# Mutating a minibinder against aspartate kinase

Target, aspartate kinase: MKPVITNLYITQNVTLITLINVPSPIDQRAKIFSALADAGINIDMVSQTTPFKEVINISFSLNDDDFFNAIQALKVFKSSIPDLRIEVNSNNTKISLFGEAMRHTTGVFAKALELLVASNVDVKIITTSESDISFLIYSSDEKKAINALTKHYNIGI

Starting binder: MVTREEIEEFVKEVLKKISEKNLNKKTLEKIESYADDLYEVDGPSKDILDLLEKRLEKEGIIDE

The two are predicted to dock like this:
Amino acid sequence: MKPVITNLYITQNVTLITLINVPSPIDQRAKIFSALADAGINIDMVSQTTPFKEVINISFSLNDDDFFNAIQALKVFKSSIPDLRIEVNSNNTKISLFGEAMRHTTGVFAKALELLVASNVDVKIITTSESDISFLIYSSDEKKAINALTKHYNIGI
Amino acid sequence: MVTREEIEEFVKEVLKKISEKNLNKKTLEKIESYADDLYEVDGPSKDILDLLEKRLEKEGIIDE
Repeated sequence: MKPVITNLYITQNVTLITLINVPSPIDQRAKIFSALADAGINIDMVSQTTPFKEVINISFSLNDDDFFNAIQALKVFKSSIPDLRIEVNSNNTKISLFGEAMRHTTGVFAKALELLVASNVDVKIITTSESDISFLIYSSDEKKAINALTKHYNIGI
Repeated sequence: MVTREEIEEFVKEVLKKISEKNLNKKTLEKIESYADDLYEVDGPSKDILDLLEKRLEKEGIIDE
């Protein structure tokens, strides 16, 4: 019997940035992310809303070390997007569950959420692929989230 | 939520932690520039003060 989850990865010092009221045409997003890339900033955990009244909200994560460079790159858009809001949330940890068998197994995401709920761990954003589920959580919840996940999935750290 | 006044007060507390060798015009201007960047954040929580402190620790301006 092959285990569904084989690895757990931890990324600490994660900042979450949420851009509110971004114009929905794709060229605006391209300009924003190009500015971040030109500043040398690695972006992770990108999520966006569907367009509503021609705007979207975009969340993404980055390392705490990139925060000030990110704000410098993003603030220039406030003049061209008067309603732009830049919200920041720090003190986060990313937990990633990896497993090749996940692509053929239903309910892995739901079970992982159940384990976090049972441990009173709140989740800020989630990203998934066929073999990876990543959760952004408060760093203060890191220890209890790791304990719950490693015990259930029998993962040695 | 953190106000502009709370950020200014936090910066004053940070300045008390700076060793005399780091107390110079270049360092003070850098700290002011970082504080100005915090003002670009909308509706900030106290978490952004931790980001300022971590940056200054990384640069060796204050002690860990």

Nothing was measured in the laboratory; every structure and every effect on binding was predicted by a model.

## Trial 1: Tyr34Phe and Asp42Leu

Adding Tyr34Phe and Asp42Leu to the starting binder, the initial template, was predicted to make binding much weaker. No reliable complex emerged. Binder Tyr34 had rested against target Phe68, while Asp42, in a loop, had formed a salt bridge with target Lys78 and hydrogen bonds with Ile86. Leucine could not supply that charge, although the lost tyrosine hydroxyl may also have mattered.

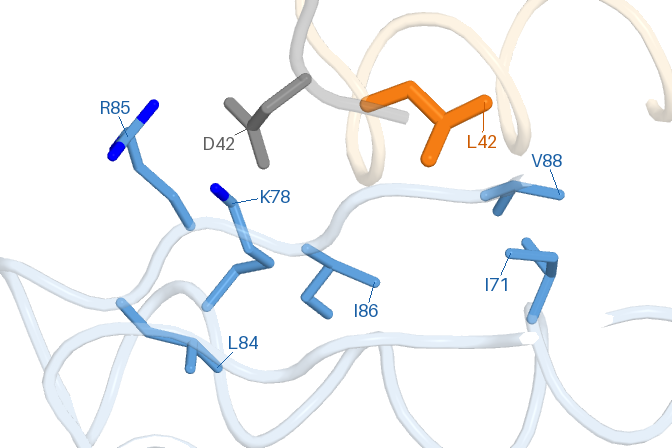
Asp42Leu near target Lys78, Arg85 and Ile86, with the old side chain gray, the new one orange and target residues blue. Each close-up shows one of several predicted models, with close polar atoms joined by dashes; the text counts only contacts that most of the models share.

## Trial 2: Tyr34Arg and Leu51Phe

Following Tyr34Arg and Leu51Phe, modelled binding was greatly reduced. Binder Arg34 still touched target Phe68, and Phe51 kept leucine's partners, target Asp64, Phe67 and Ser90. Binder Leu38, however, lost Phe68, and Asp37 no longer lay against target Gln72. The bulkier ring or the new charge may have disturbed the fit, despite contacts gained in the binder's loop.

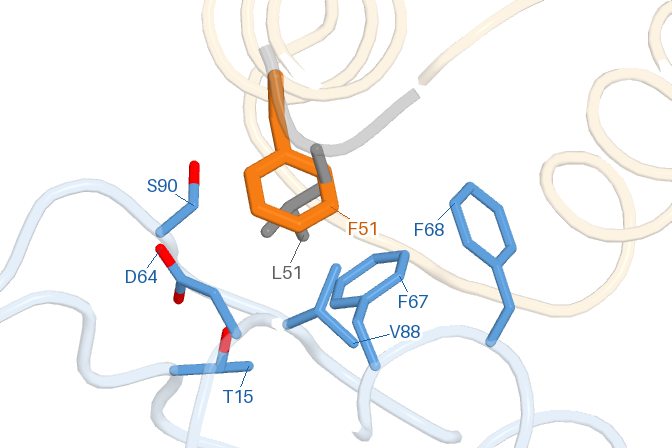
Leu51Phe among target Asp64, Phe67, Phe68 and Ser90.

## Trial 3: Leu38Tyr and Lys54Ala

With Leu38Tyr and Lys54Ala, the binder was expected to hold the target far more loosely. Binder Tyr38 met target Phe67 and Phe68 as leucine had, but binder Val41 slipped from Phe67 toward target Ile71 and Ile86. Alanine removed the salt bridge from binder Lys54 to target Asp64. Either crowding or the missing charge pair could have been responsible.

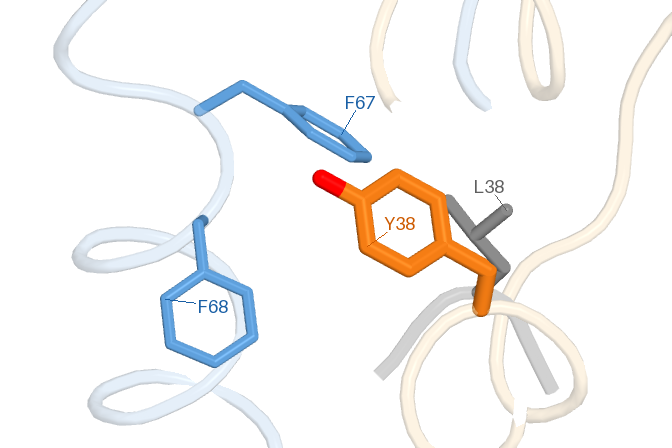
Leu38Tyr beside target Phe67 and Phe68.

## Trial 4: Asp42Glu and Lys58Leu

The predicted affinity conferred by Asp42Glu and Lys58Leu far exceeded that of the template. Binder Glu42 exchanged aspartate's salt bridge with target Lys78 for one with Arg85, and its backbone hydrogen-bonded to target Val88 as well as Ile86. The longer side chain plausibly suited this strand, despite the like charge of target Glu87 nearby. Binder Leu58 stayed against target Asp65 without lysine's salt bridge. Neither mutation was tested alone, and both entered the template.

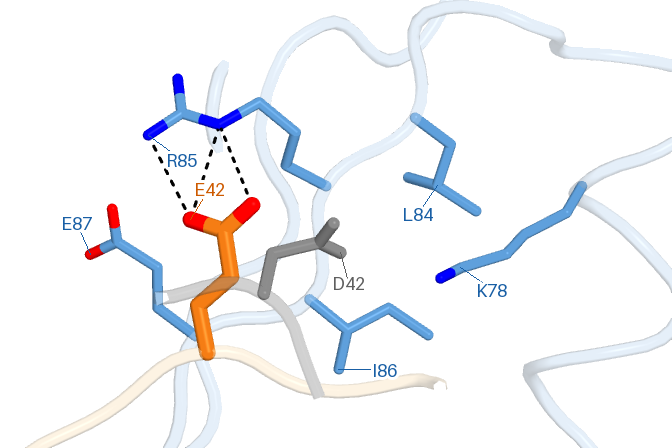
Asp42Glu near target Lys78, Arg85, Ile86 and Glu87.

## Trial 5: Asp47His and Asp50Leu

The Asp47His/Asp50Leu variant, set against the new template, was computed to be a much weaker binder. The model could not place it with confidence. In the binder's third helix, Asp47 had hydrogen-bonded to target Ser90 and Asn91, and Asp50 to Asn91. Removing both carboxylates probably undid the polar attachment to this target loop.

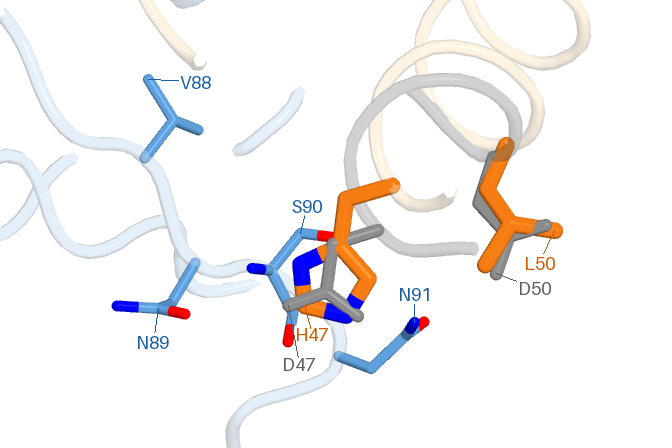
Asp47His and Asp50Leu laid onto the template's pose, near target Asn89, Ser90 and Asn91.

## Trial 6: Asp47Glu and Leu51Met

Asp47Glu and Leu51Met were expected to lower affinity sharply. Binder Glu47 kept a hydrogen bond to target Asn91 but lost Asn89 and Ser90. Binder Met51 also lost Ser90, while retaining target Asp64 and Phe67, and binder Asp50 let go of Asn91. Charge and hydrophobicity were conserved, suggesting that side-chain length and shape mattered here.

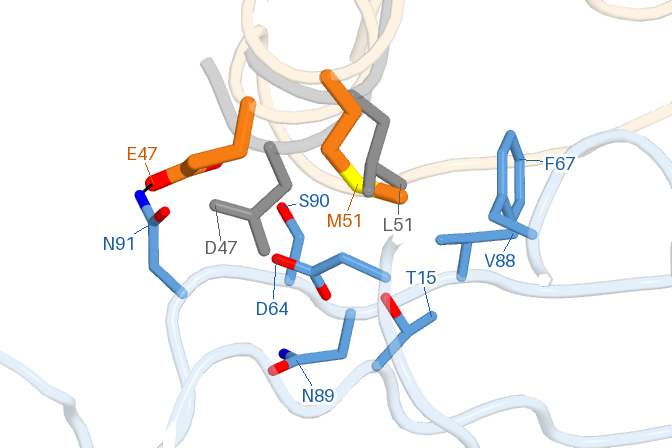
Leu51Met and Asp47Glu with target Asp64, Phe67, Ser90 and Asn91.

## Trial 7: Glu40Asp and Glu42Gln

Introducing Glu40Asp and Glu42Gln made predicted binding much weaker. No dependable docking arrangement was found. Binder Glu40 and Glu42 had formed salt bridges with target Lys78 and Arg85, respectively. Shortening one acid and neutralizing the other may have loosened the hold on this basic patch.

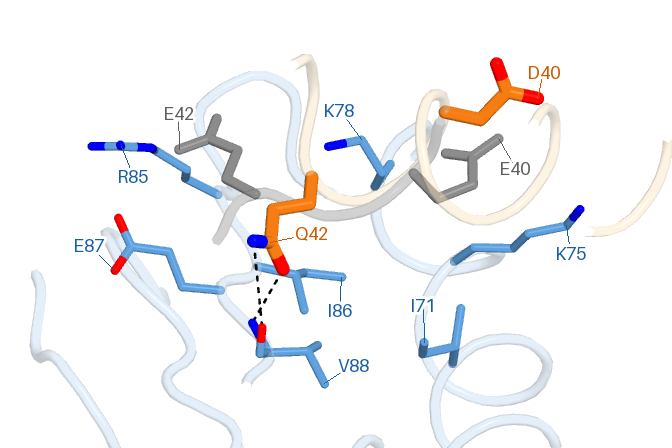
Glu42Gln and Glu40Asp near target Lys75, Lys78 and Arg85.

## Trial 8: Tyr34Ser and Leu58Ile

After Tyr34Ser and Leu58Ile, computed binding was reduced, though less severely than in the preceding trial. Binder Ser34 still reached target Phe68, but offered less surface than an aromatic ring. Binder Ile58 only grazed target Asp65, and binder Arg55 lost its hydrogen bond to the Asp65 backbone. Looser packing at either site could have explained the decline.

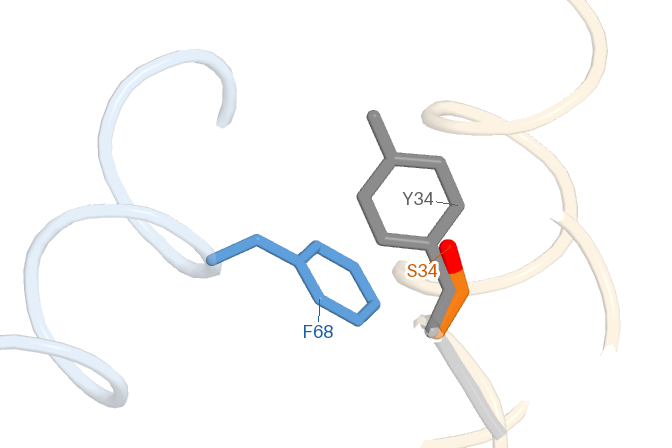
Tyr34Ser beside target Phe68.

## Trial 9: Lys54His and Leu58Asp

Carrying Lys54His and Leu58Asp, the binder was predicted to bind far more loosely. Its position on the target became uncertain. Binder Lys54 had hydrogen-bonded to target Asn13 and paired with Asp64, a role ill suited to the shorter, mostly neutral histidine. Binder Asp58 would also have faced target Asp65, inviting repulsion.

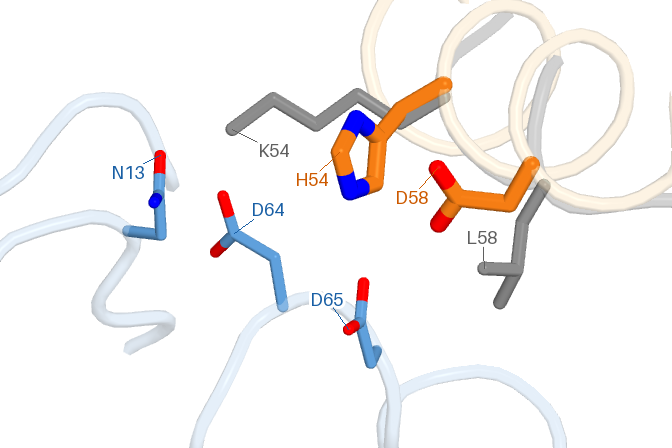
Lys54His and Leu58Asp laid onto the template's pose, near target Asn13, Asp64 and Asp65.

## Trial 10: Leu38Ile and Leu58Ile

The modelled affinity with Leu38Ile and Leu58Ile fell far short of the template's. Binder Ile38 kept target Phe68 but lost Phe67, and binder Ile48 parted from target Val88. Binder Ile58 remained against target Asp65. Isoleucine branches closer to the backbone than leucine, which may have spoiled the fit at position 38, although Leu58Ile could have contributed.

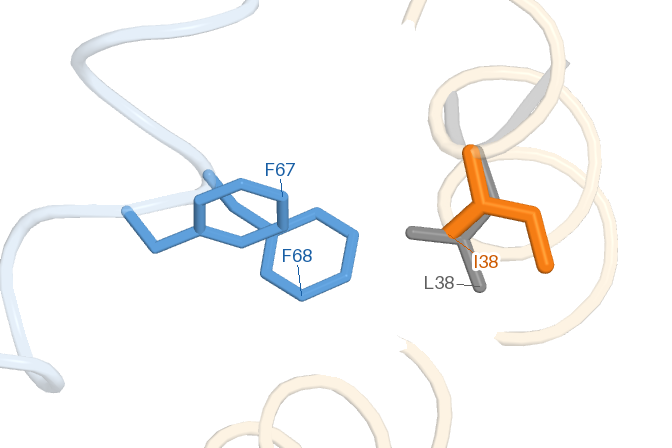
Leu38Ile beside target Phe67 and Phe68.

## Trial 11: Glu42Ile and Pro44Ser

Compared with the template, the Glu42Ile/Pro44Ser variant was a much weaker binder in the prediction. Binder Ile42 lay against target Val88, without the former salt bridge to Arg85 or the backbone hydrogen bonds. Ser44 lost proline's faint contact with target Val88 and Asn89. The binder shifted, and its Glu40 switched from target Lys78 to Lys75. Losing the acid or proline's rigidity may have unseated the loop.

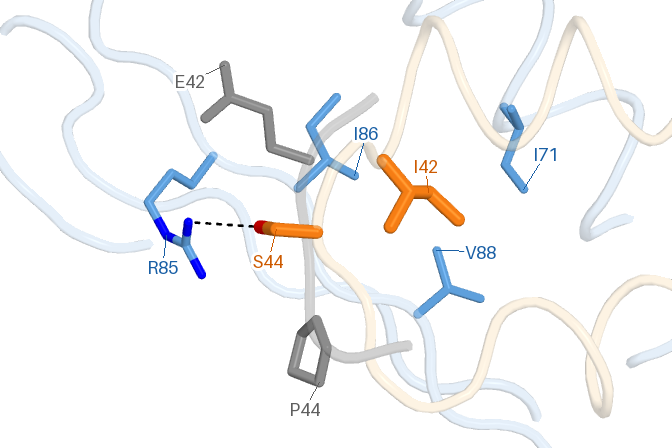
Glu42Ile and Pro44Ser, with the old binder laid onto the new pose, near target Arg85, Ile86 and Val88.

## Trial 12: Glu42Arg and Leu51Asp

Glu42Arg and Leu51Asp were predicted to cause a large drop in affinity. The model settled on no convincing complex. Binder Arg42 would have brought positive charge toward target Arg85, while Asp51 replaced a hydrophobic contact on target Phe67 with an acid near Asp64. Repulsion was plausible at both sites.

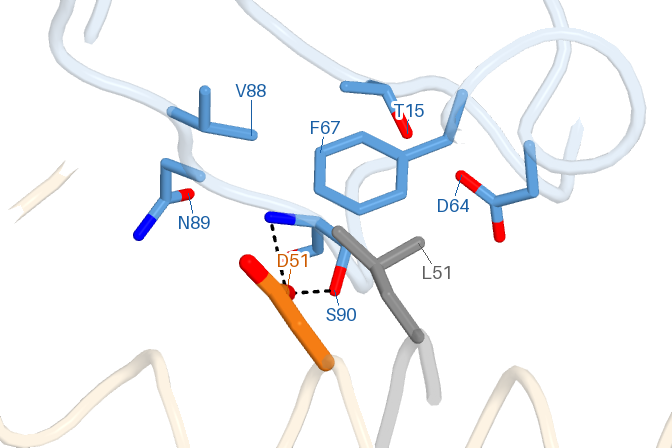
Leu51Asp among target Asp64, Phe67, Val88 and Ser90.

## Trial 13: Glu42Lys and Asp47Leu

Adding Glu42Lys and Asp47Leu was expected to weaken binding greatly. Binder Lys42 preserved the backbone hydrogen bonds to target Ile86 and Val88 but lost Arg85. Binder Leu47 lay along target Asn89, Ser90 and Asn91, retaining its backbone bond to Ser90 but not aspartate's side-chain bonds. Backbone pairing apparently could not compensate for the missing acids.

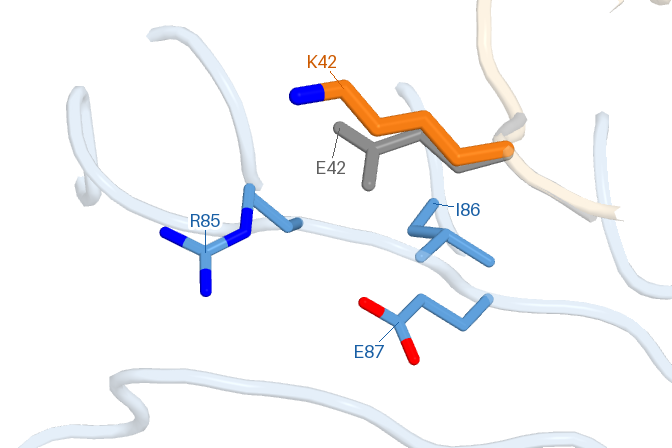
Glu42Lys near target Arg85, Ile86 and Glu87.

## Trial 14: Glu42Trp and Asp47Tyr

Following Glu42Trp and Asp47Tyr, predicted binding was severely reduced. No trustworthy binding mode remained. Large aromatic groups replaced the binder acids that had engaged target Arg85, Ser90 and Asn91, so lost polar contacts and steric crowding were both possible causes.

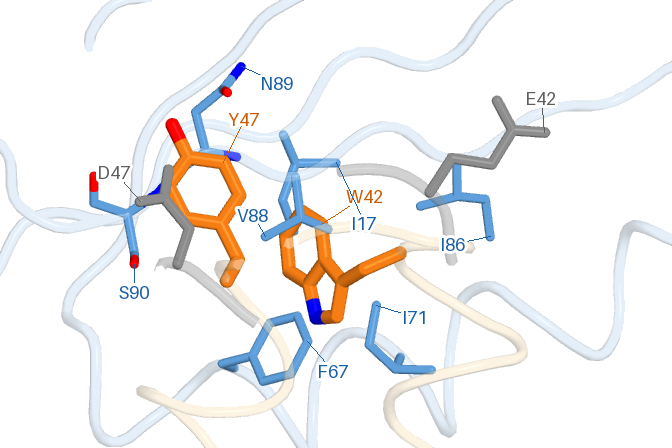
Asp47Tyr and Glu42Trp laid onto the template's pose, near target Ile86, Val88, Asn89 and Ser90.

## Trial 15: Glu42Leu and Asp47Ser

With Glu42Leu and Asp47Ser, the binder held the target much more loosely in the model. Binder Leu42 merely rested on target Ile86, and Ser47 hydrogen-bonded to the backbone of target Val88 instead of Ser90 and Asn91. The binder moved, breaking the salt bridge from its Glu40 to target Lys78. The replacement contacts seemed a poor substitute for the original polar network.

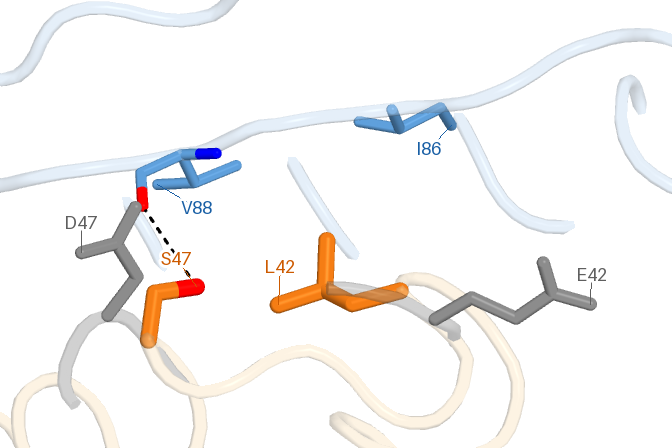
Glu42Leu and Asp47Ser, with the old binder laid onto the new pose, beside target Ile86 and Val88.

## Trial 16: Glu42Asn and Leu49Phe

The affinity computed for Glu42Asn and Leu49Phe trailed the template's by a wide margin. Binder Asn42 still touched target Arg85 and bonded to the Ile86 backbone, but lost the salt bridge and the backbone bond to Val88. Binder position 49 had no lasting target contact before or after. The missing charge was a likely cause, although Phe49 might have altered the binder's own packing.

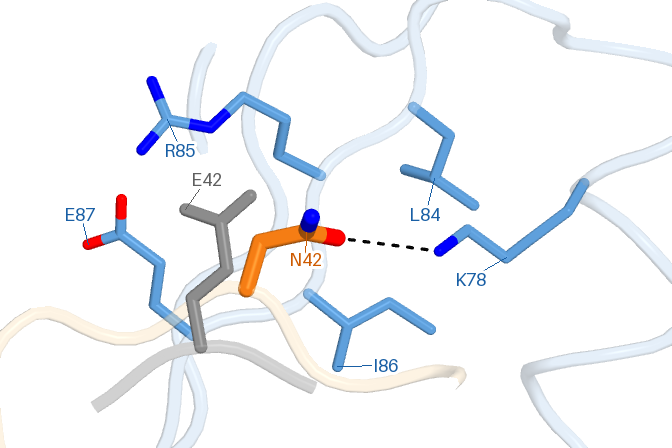
Glu42Asn near target Lys78, Arg85 and Ile86.

## Trial 17: Lys21Glu and Arg55Gln

The Lys21Glu/Arg55Gln variant, set against the template, was predicted to be a stronger binder. Binder position 21 made no persistent target contact in either form. Binder Gln55 stayed against target Phe68 but lacked arginine's hydrogen bond to the Asp65 backbone, while binder Pro44 settled onto target Asn89. These contacts did not clearly explain the gain. Both mutations were carried forward.

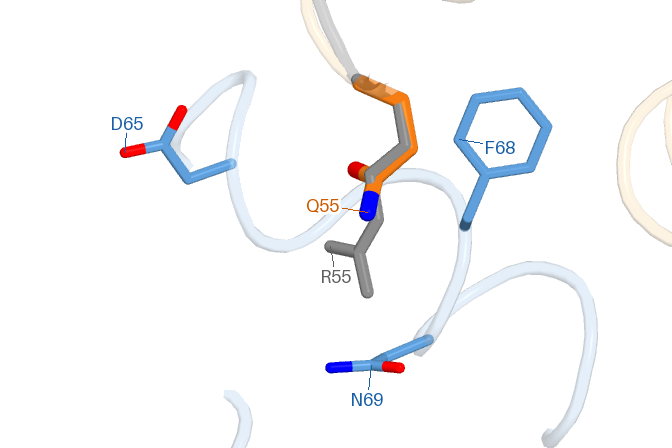
Arg55Gln near target Asp65, Phe68 and Asn69.

## What the predictions favor

The best design combined Lys21Glu, Asp42Glu, Arg55Gln and Lys58Leu. It had a confidently modelled interface and was predicted to bind far better than the starting binder.

Final binder: MVTREEIEEFVKEVLKKISEENLNKKTLEKIESYADDLYEVEGPSKDILDLLEKQLELEGIIDE

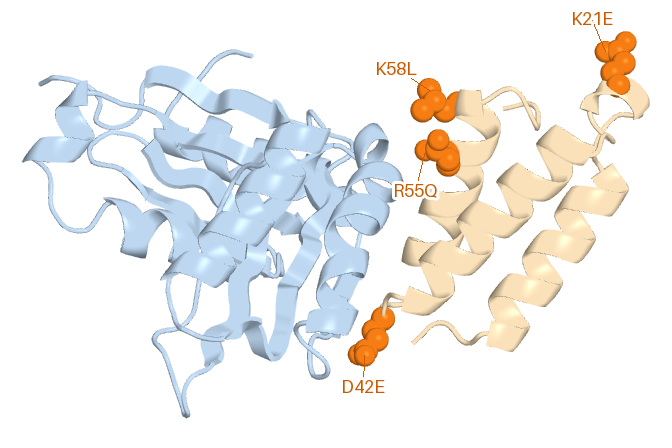
The final complex, with the target pale blue, the binder pale orange and the side chains that differ from the start as orange spheres.

Because mutations came in pairs, preferences at individual positions remained inferences. The predictions favored a closely fitted hydrophobic center, with binder Tyr34, Leu38, Leu51 and Leu52 covering target Phe67 and Phe68, and binder Val41 and Ile48 meeting target Val88. Even conservative replacements of Leu38 or Leu51 appeared only in variants with weaker predicted binding.

Around that center, the models favored complementary polar groups. Binder Glu40 and Glu42 paired with target Lys78 and Arg85, and the backbone at position 42 bonded to the target's strand. The short acids at binder positions 47 and 50 held the target loop at Ser90 and Asn91, while binder Lys54 paired with target Asp64. Binder Asp37, never varied, engaged target Gln72 and Lys75. Positive charge was dispensable at binder positions 55 and 58, where the best design carried glutamine and leucine.

The predictions argued against a neutral or basic residue at binder position 42, replacing Asp47 or Lys54, placing acids opposite target Asp64 and Asp65, and adding bulk against the target's Phe67 and Phe68.